Our target is a leucine-rich repeat domain-containing protein from Encephalitozoon: MRLGTGVIGAMWIIDTVFSLRGREKYVCLNYSGRRERNVPREVFESIMRGEKIIELDISRNNIDRLPPYFEKLSFVKVLDASNNELKYISDSILGLASLEKLNLNNNNLLYLPKEITLLEHLEELSVRNNQLRMLPEEIHNMDSLVRLDLGNNELAALPFGIGALDNLRILNLEGNLFNTLPLILGYLENLEKIIFTKNKRLRKIPRKLIEILADSKSLVLLDLRGNNRLREESSGDNVGWKELKNILGNKVKLSQEEEN

Our starting binder is a nanobody, numbered sequentially along its chain: QVQLQESGGGLVQPGGSLRLSCAASGFTLSNYFISWVRQAPEKGLEWVSTIRGRSGRTYYKDSVKGRFTVSRDNAKNTLYLQMNSLKPEDAAQYYCARPSFEAEDVLDLNFDLRGQGTQVTVSS

In silico complex, binder last:
């Protein structure tokens, strides 16, 4: 079923000829860029009219919390709450039982609550440009996750359970505080792209990890550009960037090689 | 209420077989990496094998590869270790264990849950 346009402030109805009460109304709501301090009342009014919101865009506002009635948004598949002032995500997020894509980029989040890991259908989670220092240890629950963008946060480690995310294909860890490329990444069986650019403290690349990644049938990109502390020469259990390029070939991207 | 319970240990002759069981309660076994580890008298804890998440892919210590097989019955929430061609050096207390979220590798001996263990004795 294809929904109509996502134009700002627009509500549209598709796939149904409406002339009678009791027909389900599926809507996509776009209230981006309205400079609202609260989620627009139109969202609440849509719920009260019995409309089934499939996509909700409340991005680019000044929203600092998601209201309790969000627990009633059980049909929403796509939520864009990016570019707001959220400091936490309330338990009402659990009500978005059909959620497939969640965009929380450019907020003020310090952590993700463990309740977010109970969103059984979540395929894409983006939490770029926040202040995350850790992920929930329960992240192993997020088995539908295909894309995870954690760029420009304050992460220095990943919970071990991330290795159980069997459907994860794209992991973006750009601009974090890792000093070591996490070995657990080698256990992500379907991982295709690892974006690890601009981790300015990164100095250690475990040999065991690179051996696993070299044998990967799914990996196509390990992006390590902007990591100026990487050592040229290998040392013991760690691989230098010269040997890394030799082992991974075109799968790895390095700033060091671009200067020549 | 989160527990792991091992069973199936016993005395066996060299070359014999045993099957160990690890029943999990309070959590879904297939959502986690679960390891078999062992400890011989007066020795440290030693990693034996790991089964991962929902995919069920298995990893083995080189010295047991080909002789030991990990399997899982999701309906019973139970993990098994089939041990064939047992050697005297395999005699140990065997534990199933769940890696801590702070672990960095399947080989790490950093667990947030471990059973009481079951003894495997191989007569010399």
């Amino acid at each position: 079923m294809r929904l109509g346009t996502g134009v700002i402030g627009a509500m549209w109805i598709i796939d149904t000829v409406f002339s009678l009460r009791g027909r389900e109304k599926y809507v996509c709501l776009n209230y981006s860029g309205r400079r609202e301090r609260n989620v627009p009342r139109e969202v609440f009014e849509s719920i009260m009219r019995g409309e089934k919101i499939i996509e909700l865009d409340i991005s680019r506002n000044n929203i600092d919390r998601l209201p309790p009635y969000f627990e009633k948004l059980s049909f929403v598949k796509v939520l864009d709450a990016s570019n707001n002032e959220l400091k936490y995500i309330s338990d009402s997020i659990l009500g978005l039982a059909s959620l497939e894509k969640l965009n929380l980029n450019n907020n003020n989040l310090l952590y993700l609550p463990k309740e977010i890991t109970l969103l059984e259908h979540l395929e894409e989670l983006s939490v770029r440009n926040n202040q995350l220092r850790m992920l929930p240890e329960e992240i192993h629950n997020m088995d539908s996750l295909v894309r995870l963008d954690l760029g420009n946060n304050e992460l220095a480690a990943l919970p071990f359970g991330i290795g159980a995310l069997d459907n994860l294909r794209i992991l973006n860890l750009e601009g974090n505080l890792f000093n070591t490329l996490p070995l657990i990444l080698g256990y992500l069986e379907n991982l295709e792209k690892i974006i690890f650019t601009k981790n300015k403290r990164l100095r250690k690349i475990p040999r065991k990890l690179i051996e696993i990644l070299a044998d990967s049938k799914s990996l196509v990109l390990l992006d390590l550009r902007g990591n100026n502390r990487l050592r040229e020469e290998s040392s013991g259990d760690n691989v230098g960037w010269k040997e890394l390029k030799n082992i991974l070939g075109n799968k790895v991207k390095l700033s060091q090689e671009e200067e020549n | 209420q989160v527990q792991l319970q091992e069973s199936g240990g016993g005395l066996v002759q060299p070359g014999g077989s045993l099957r160990l069981s690890c029943a999990a309660s309070g959590f879904t076994l297939s959502n986690y990496f679960i390891s078999w580890v062992r400890q011989a008298p007066e020795k440290g804890l030693e990693w034996v094998s790991t089964i991962r998440g929902r995919s069920g892919r298995t990893y083995y210590k080189d010295s047991v590869k080909g002789r030991f097989t990990v399997s899982r019955d999701n309906a019973k929430n139970t993990l098994y270790l089939q041990m064939n061609s047992l050697k005297p050096e395999d005699a140990a207390q065997y534990y199933c264990a769940r890696p801590s979220f702070e672990a960095e590798d399947v080989l790490d001996l950093n667990f947030d849950l471990r059973g009481q263990g079951t003894q495997v004795t191989v007569s010399s």

Every structure and binding outcome here is a computed prediction, not a measurement.

We begin with F33D, in the binder's CDR1, where the phenylalanine rests on the target's F160, G163 and A164. In summary, F33D is a large predicted setback. The variant cannot be placed on the target with confidence, so we have no new contacts to read. Most likely, a small charged group is a poor partner for this nonpolar patch. We keep F33.

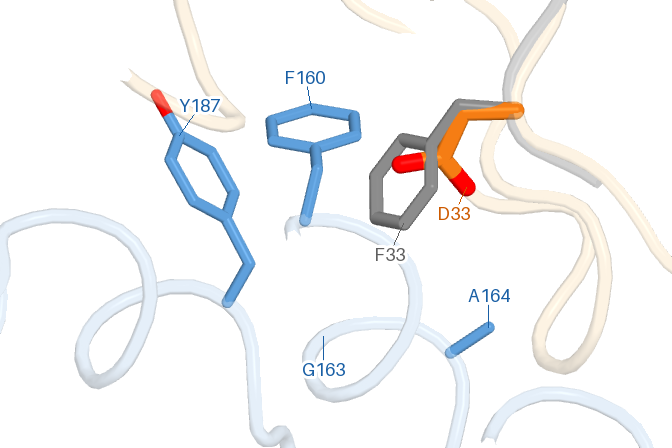
F33D is laid onto the earlier design's pose, with the old side chain in gray, the new one in orange, and target residues F160, G163, A164 and Y187 in blue. Each close-up shows one of several predicted models, with close polar atoms joined by dashes; only those that persist from model to model count as bonds in the text.

Now take Y59I, in CDR2, where the binder's tyrosine lies against the target's Y187. The sequence containing Y59I is predicted to bind more loosely, and we set it aside. Its pose is uncertain, but a short, branched isoleucine may be unable to reproduce the contact between aromatic rings.

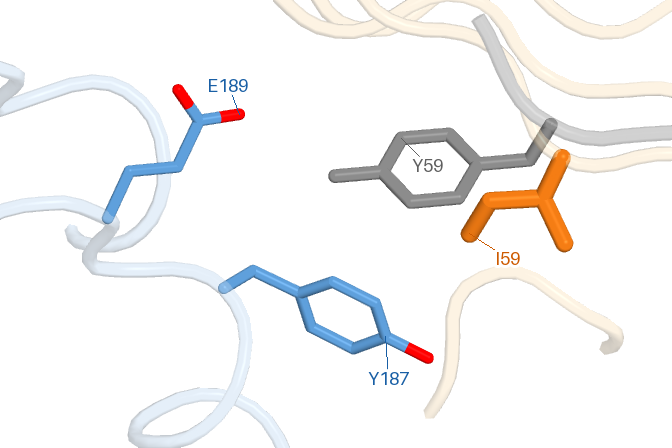
Y59I is shown with the target's Y187 and E189.

The next step pairs S55K with R57H, also in CDR2. The backbone of S55 hydrogen-bonds to the target's D166, and R57 leans on the target's E189. When introduced into this binder, the pair impairs predicted binding, so neither stays. No reliable pose emerges. The fit against these acidic residues may be disturbed, though we cannot say by which substitution.

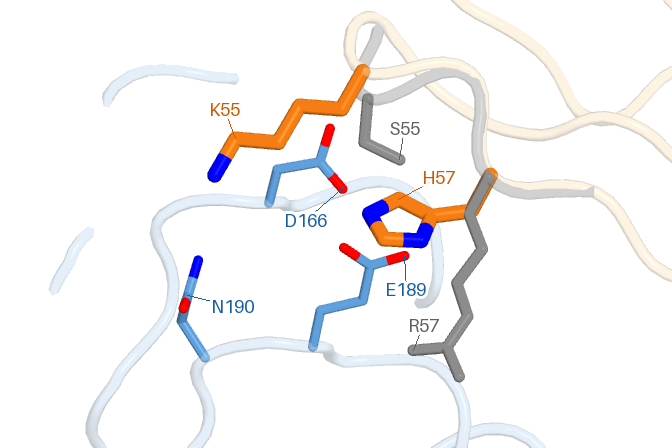
S55K and R57H are laid onto the earlier pose, beside the target's D166, E189 and N190.

Over in CDR3, we try A103Y, replacing an alanine that sits against the target's F160. The predicted verdict on A103Y is a large setback, and the starting sequence remains the best design so far. There is no trustworthy pose to inspect, but a spot that suits a methyl group may have no room for a ring.

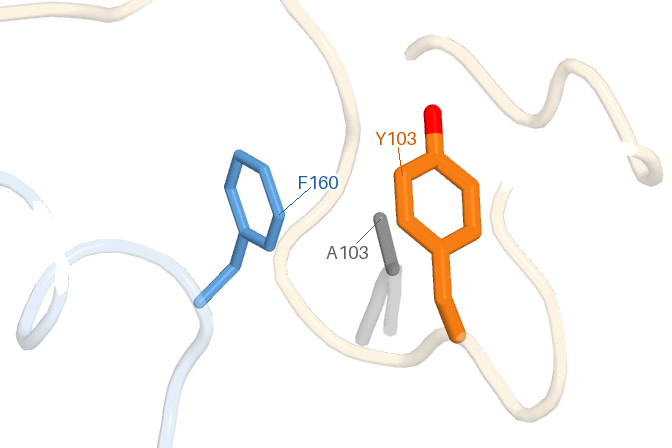
A103Y is laid onto the earlier pose, next to the target's F160.

Back in CDR2, consider R52K. This arginine hydrogen-bonds to the target's backbone at G163 and Y187, forms salt bridges with D166 and E189, and rests against E189. The sequence containing R52K is predicted to bind far more tightly, and becomes the best design so far. Lysine keeps the backbone hydrogen bonds and the bridge to D166, and settles against the target's A164, although in this pose it leaves E189. Perhaps its compact charged tip fits here more easily than arginine's broad one.

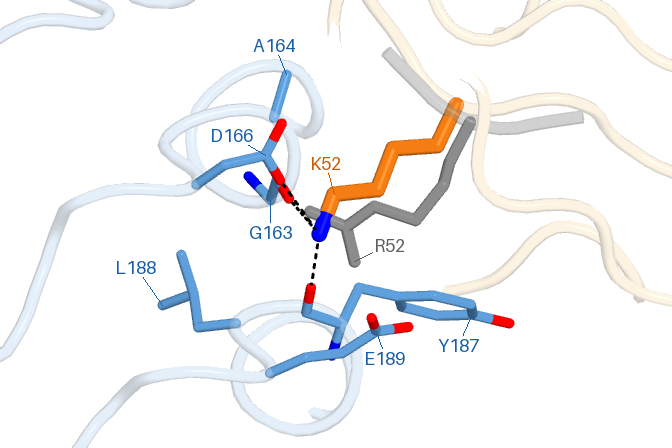
R52K is shown among the target's G163, A164, D166, Y187, L188 and E189.

On that background we make F101S, in CDR3. The phenylalanine lies against the target's E137, while its backbone hydrogen-bonds to the backbone of the target's F160. Introducing F101S improves predicted binding, and we carry it forward. Serine preserves those contacts and adds a hydrogen bond to E137. That suggests a simple reason: a carboxylate is better served by a hydroxyl than by a greasy ring.

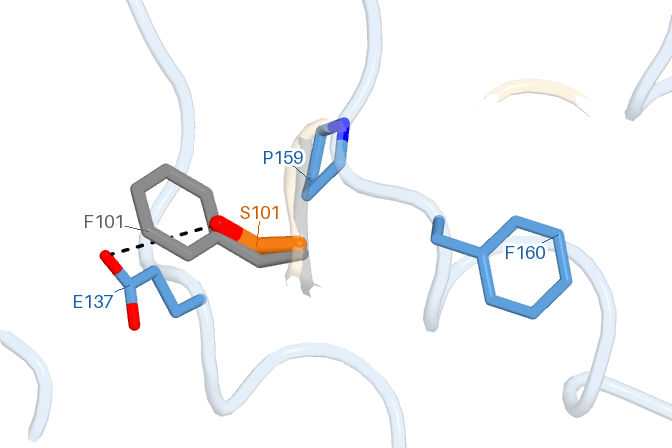
F101S is shown with the target's E137, P159 and F160.

Next comes R57F, in CDR2. In the best design so far, R57 both touches the target's E189 and forms a salt bridge with it. In summary, R57F is predicted to be about neutral, so we stay with arginine. The phenylalanine gives up the salt bridge and lies across the target's D166 and E189. The added packing may roughly repay the lost charge pair.

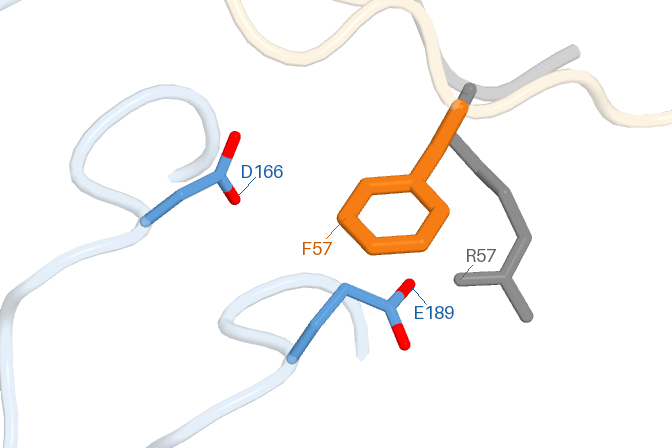
R57F is shown beside the target's D166 and E189.

This step combines N31K, in CDR1, with S101F. The binder's N31 only grazes the target's H140 and N141, while S101 has the contacts with E137 and F160 that we just met. The sequence containing both is predicted to bind about as tightly as before, and is not adopted. K31 brushes the target's H140, N141 and A164, and F101 loses the hydrogen bond to E137 while keeping its other contacts. Since serine was preferred at 101 on its own, K31 may be offsetting a loss, though such light contacts do not show how.

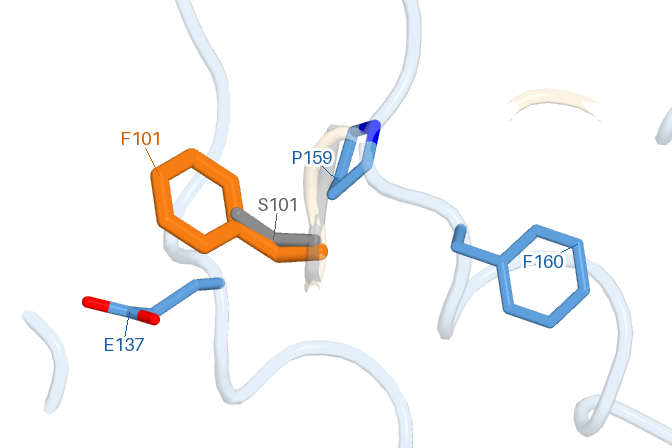
S101F is shown with the target's E137, P159 and F160.

What about R54Y? This CDR2 arginine lies against the target's D143 and makes a salt bridge with it. When introduced into this binder, R54Y severely impairs predicted binding, and we drop it. We get no dependable pose, but a rigid, neutral ring is plausibly a poor replacement for a flexible, positive side chain beside an aspartate.

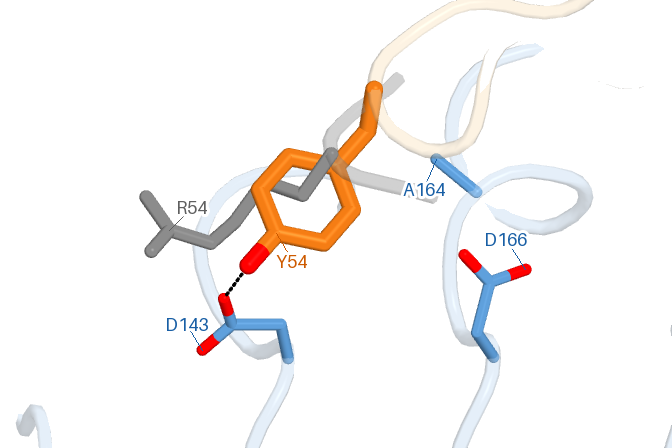
R54Y is shown with the target's D143, A164 and D166.

Now we put N31K together with R54K. Again, N31 is just within reach of the target's H140 and N141, and R54 is paired with its D143. The prediction for this pair is an improvement, and both join the best design so far. K31 skims the target's H140, N141 and A164, and K54 still touches D143, though without the salt bridge. These contacts do not explain the gain, and neither substitution is tested alone. Extra positive charge near an acidic surface is one possibility.

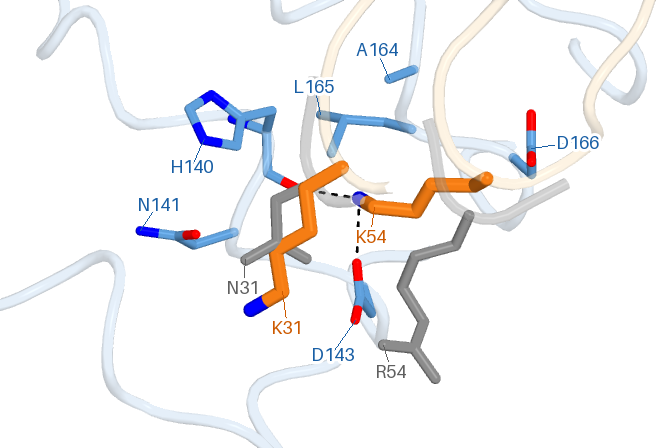
R54K and N31K are shown with the target's H140, N141, D143, A164, L165 and D166.

With Y59M we return to the binder's tyrosine that meets the target's Y187. The sequence containing Y59M is expected to bind more loosely, so tyrosine stays. Methionine still reaches Y187, and the binder's F33 now touches it too. Taking this together with isoleucine, we can infer that a nonpolar side chain is not enough here, and that tyrosine's flat ring probably matters.

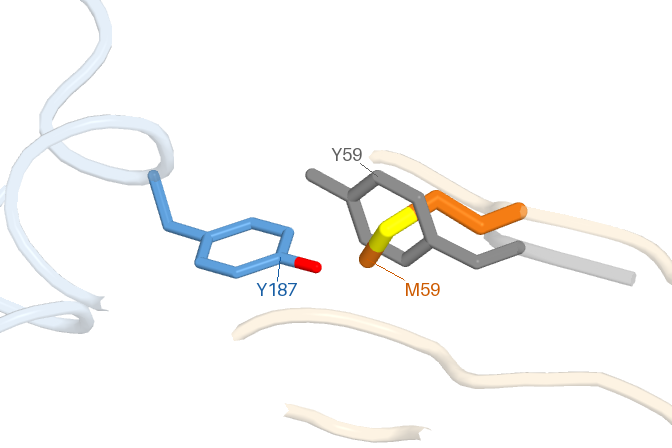
Y59M is shown against the target's Y187.

The same target tyrosine is touched by the binder's V106, in CDR3, and our next substitution is V106P. Placed in this binder, it greatly impairs predicted binding and is not kept. Proline actually touches more of the target: F160, I184 and Y187. Elsewhere, the binder's L107 gains Y187, its F33 trades F160 for I184 and Y187, and its Y32 loses its hydrogen bond and packing with the target's H140. Proline's constrained backbone may reshape the loop and shift CDR1 out of place.

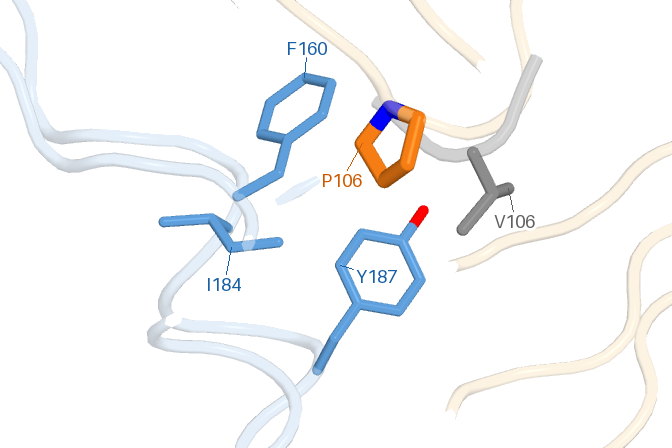
V106P is shown with the target's F160, I184 and Y187.

Next door, we try D105F. The aspartate rests on the target's L183, hydrogen-bonds to its Y187 and forms a salt bridge with its K208. In summary, D105F is a major predicted setback, and we keep the aspartate. Phenylalanine holds on to L183 alone. The likely cost is the lost hydrogen bond and charge pair, which a hydrocarbon ring cannot supply.

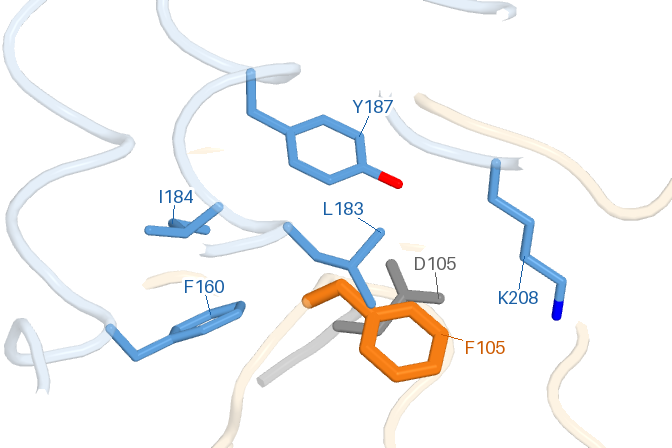
D105F is shown among the target's F160, L183, I184, Y187 and K208.

Now we revisit A103Y on the best design so far, where the alanine still sits against the target's F160. This sequence is predicted to bind far more loosely, so alanine stays. This time we have a pose: the tyrosine leaves F160 and only brushes the target's A157. The binder's Y32 loses its hydrogen bond to H140, and its S55 loses those to D166 and E189. In exchange, the binder's K31 backbone bonds to H140, and its F33 reaches I184 and Y187. It looks as though a ring too large for the site displaces the binder.

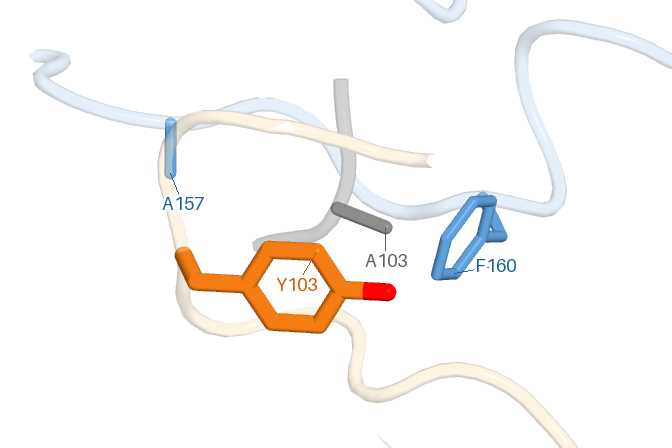
A103Y is shown with the old binder laid onto the new pose, near the target's A157 and F160.

In CDR1, F33L replaces the ring that covers the target's F160, G163 and A164. When introduced into this binder, F33L impairs predicted binding, and we leave it behind. Leucine touches the same residues, but CDR2 adjusts: the binder's K54 and S55 gain contacts with the target's D166, while K52 loses the packing and salt bridge with E189 that it has in the best design so far. Leucine presumably suits the nonpolar patch better than aspartate does, yet fills it less well than phenylalanine.

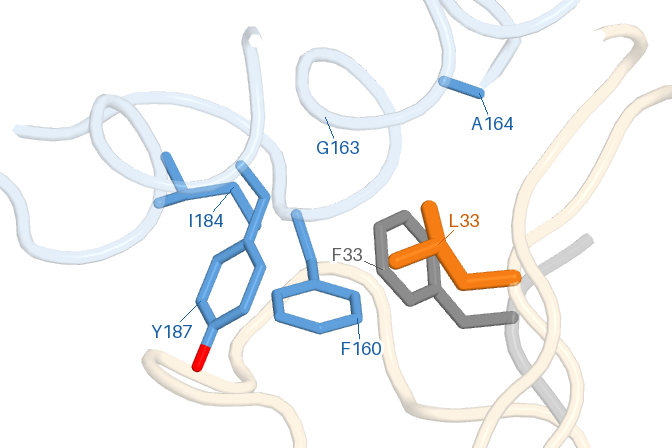
F33L is shown with the target's F160, G163, A164, I184 and Y187.

Now consider S101Y together with V106P, both in CDR3. S101 hydrogen-bonds to the target's E137 and to the backbone of its F160, and V106 rests on its Y187. The predicted result for the pair is a large setback, and neither is kept. Y101 gives up those bonds and lies on the target's P159, while proline again meets F160, I184 and Y187. The binder's Y32 loses its hydrogen bond to H140, its F33 trades A164 for I184 and Y187, and its K31 gains a hydrogen bond to N141. V106P alone could account for a large drop, so we cannot separate out the tyrosine's effect.

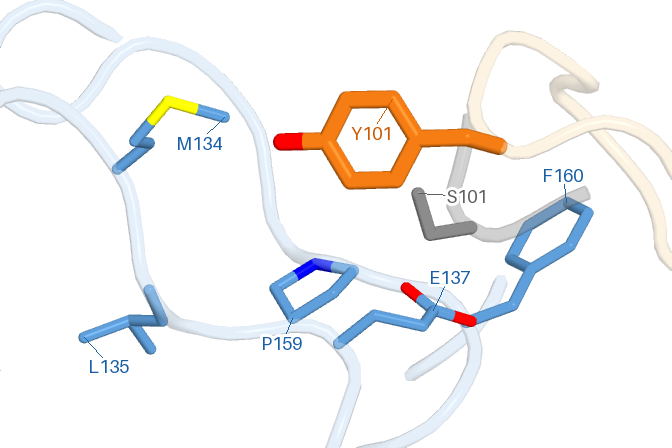
S101Y is shown with the target's M134, L135, E137, P159 and F160.

The best design overall carries N31K, R52K, R54K and F101S. It has a confidently modelled interface and is predicted to bind far better than the start. Here is its sequence: QVQLQESGGGLVQPGGSLRLSCAASGFTLSKYFISWVRQAPEKGLEWVSTIKGKSGRTYYKDSVKGRFTVSRDNAKNTLYLQMNSLKPEDAAQYYCARPSSEAEDVLDLNFDLRGQGTQVTVSS

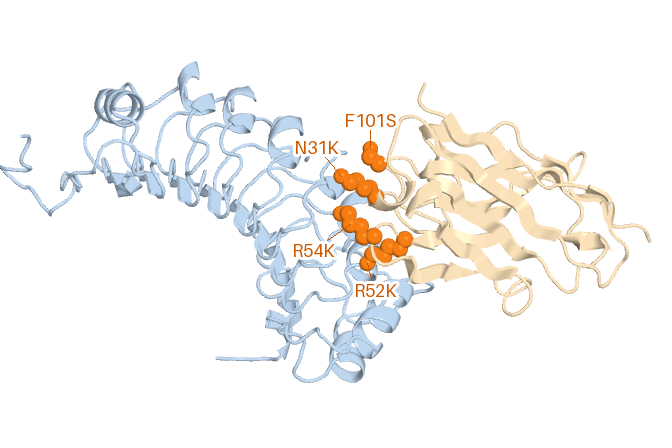
The whole final complex is shown with the target in pale blue, the binder in pale orange, and the side chains that differ from the start as orange spheres.

So what does this target want? On its largely nonpolar surface around F160 and Y187, the predictions favor a close fit from the binder: aromatic rings at 33 and 59, a small alanine at 103, and valine at 106. The binder's P99 on F160 and Y32 on H140 also belong to the interface, though neither is varied.

Toward the target's acidic D143, D166 and E189, the predictions favor flexible, positive side chains in CDR2. The clearest case is lysine at 52. Lysine at 54 is supported only together with lysine at 31, and position 57 accepts either arginine or phenylalanine. In CDR3 they favor matched polar partners, with serine at 101 for the target's E137 and aspartate at 105 for its Y187 and K208.

They argue against an acid at 33, against bulky rings at 54, 101, 103 and 105, and against proline at 106. That proline also leaves us a general lesson: a residue can touch more of the target while predicted binding falls, so always check what the rest of the interface gives up.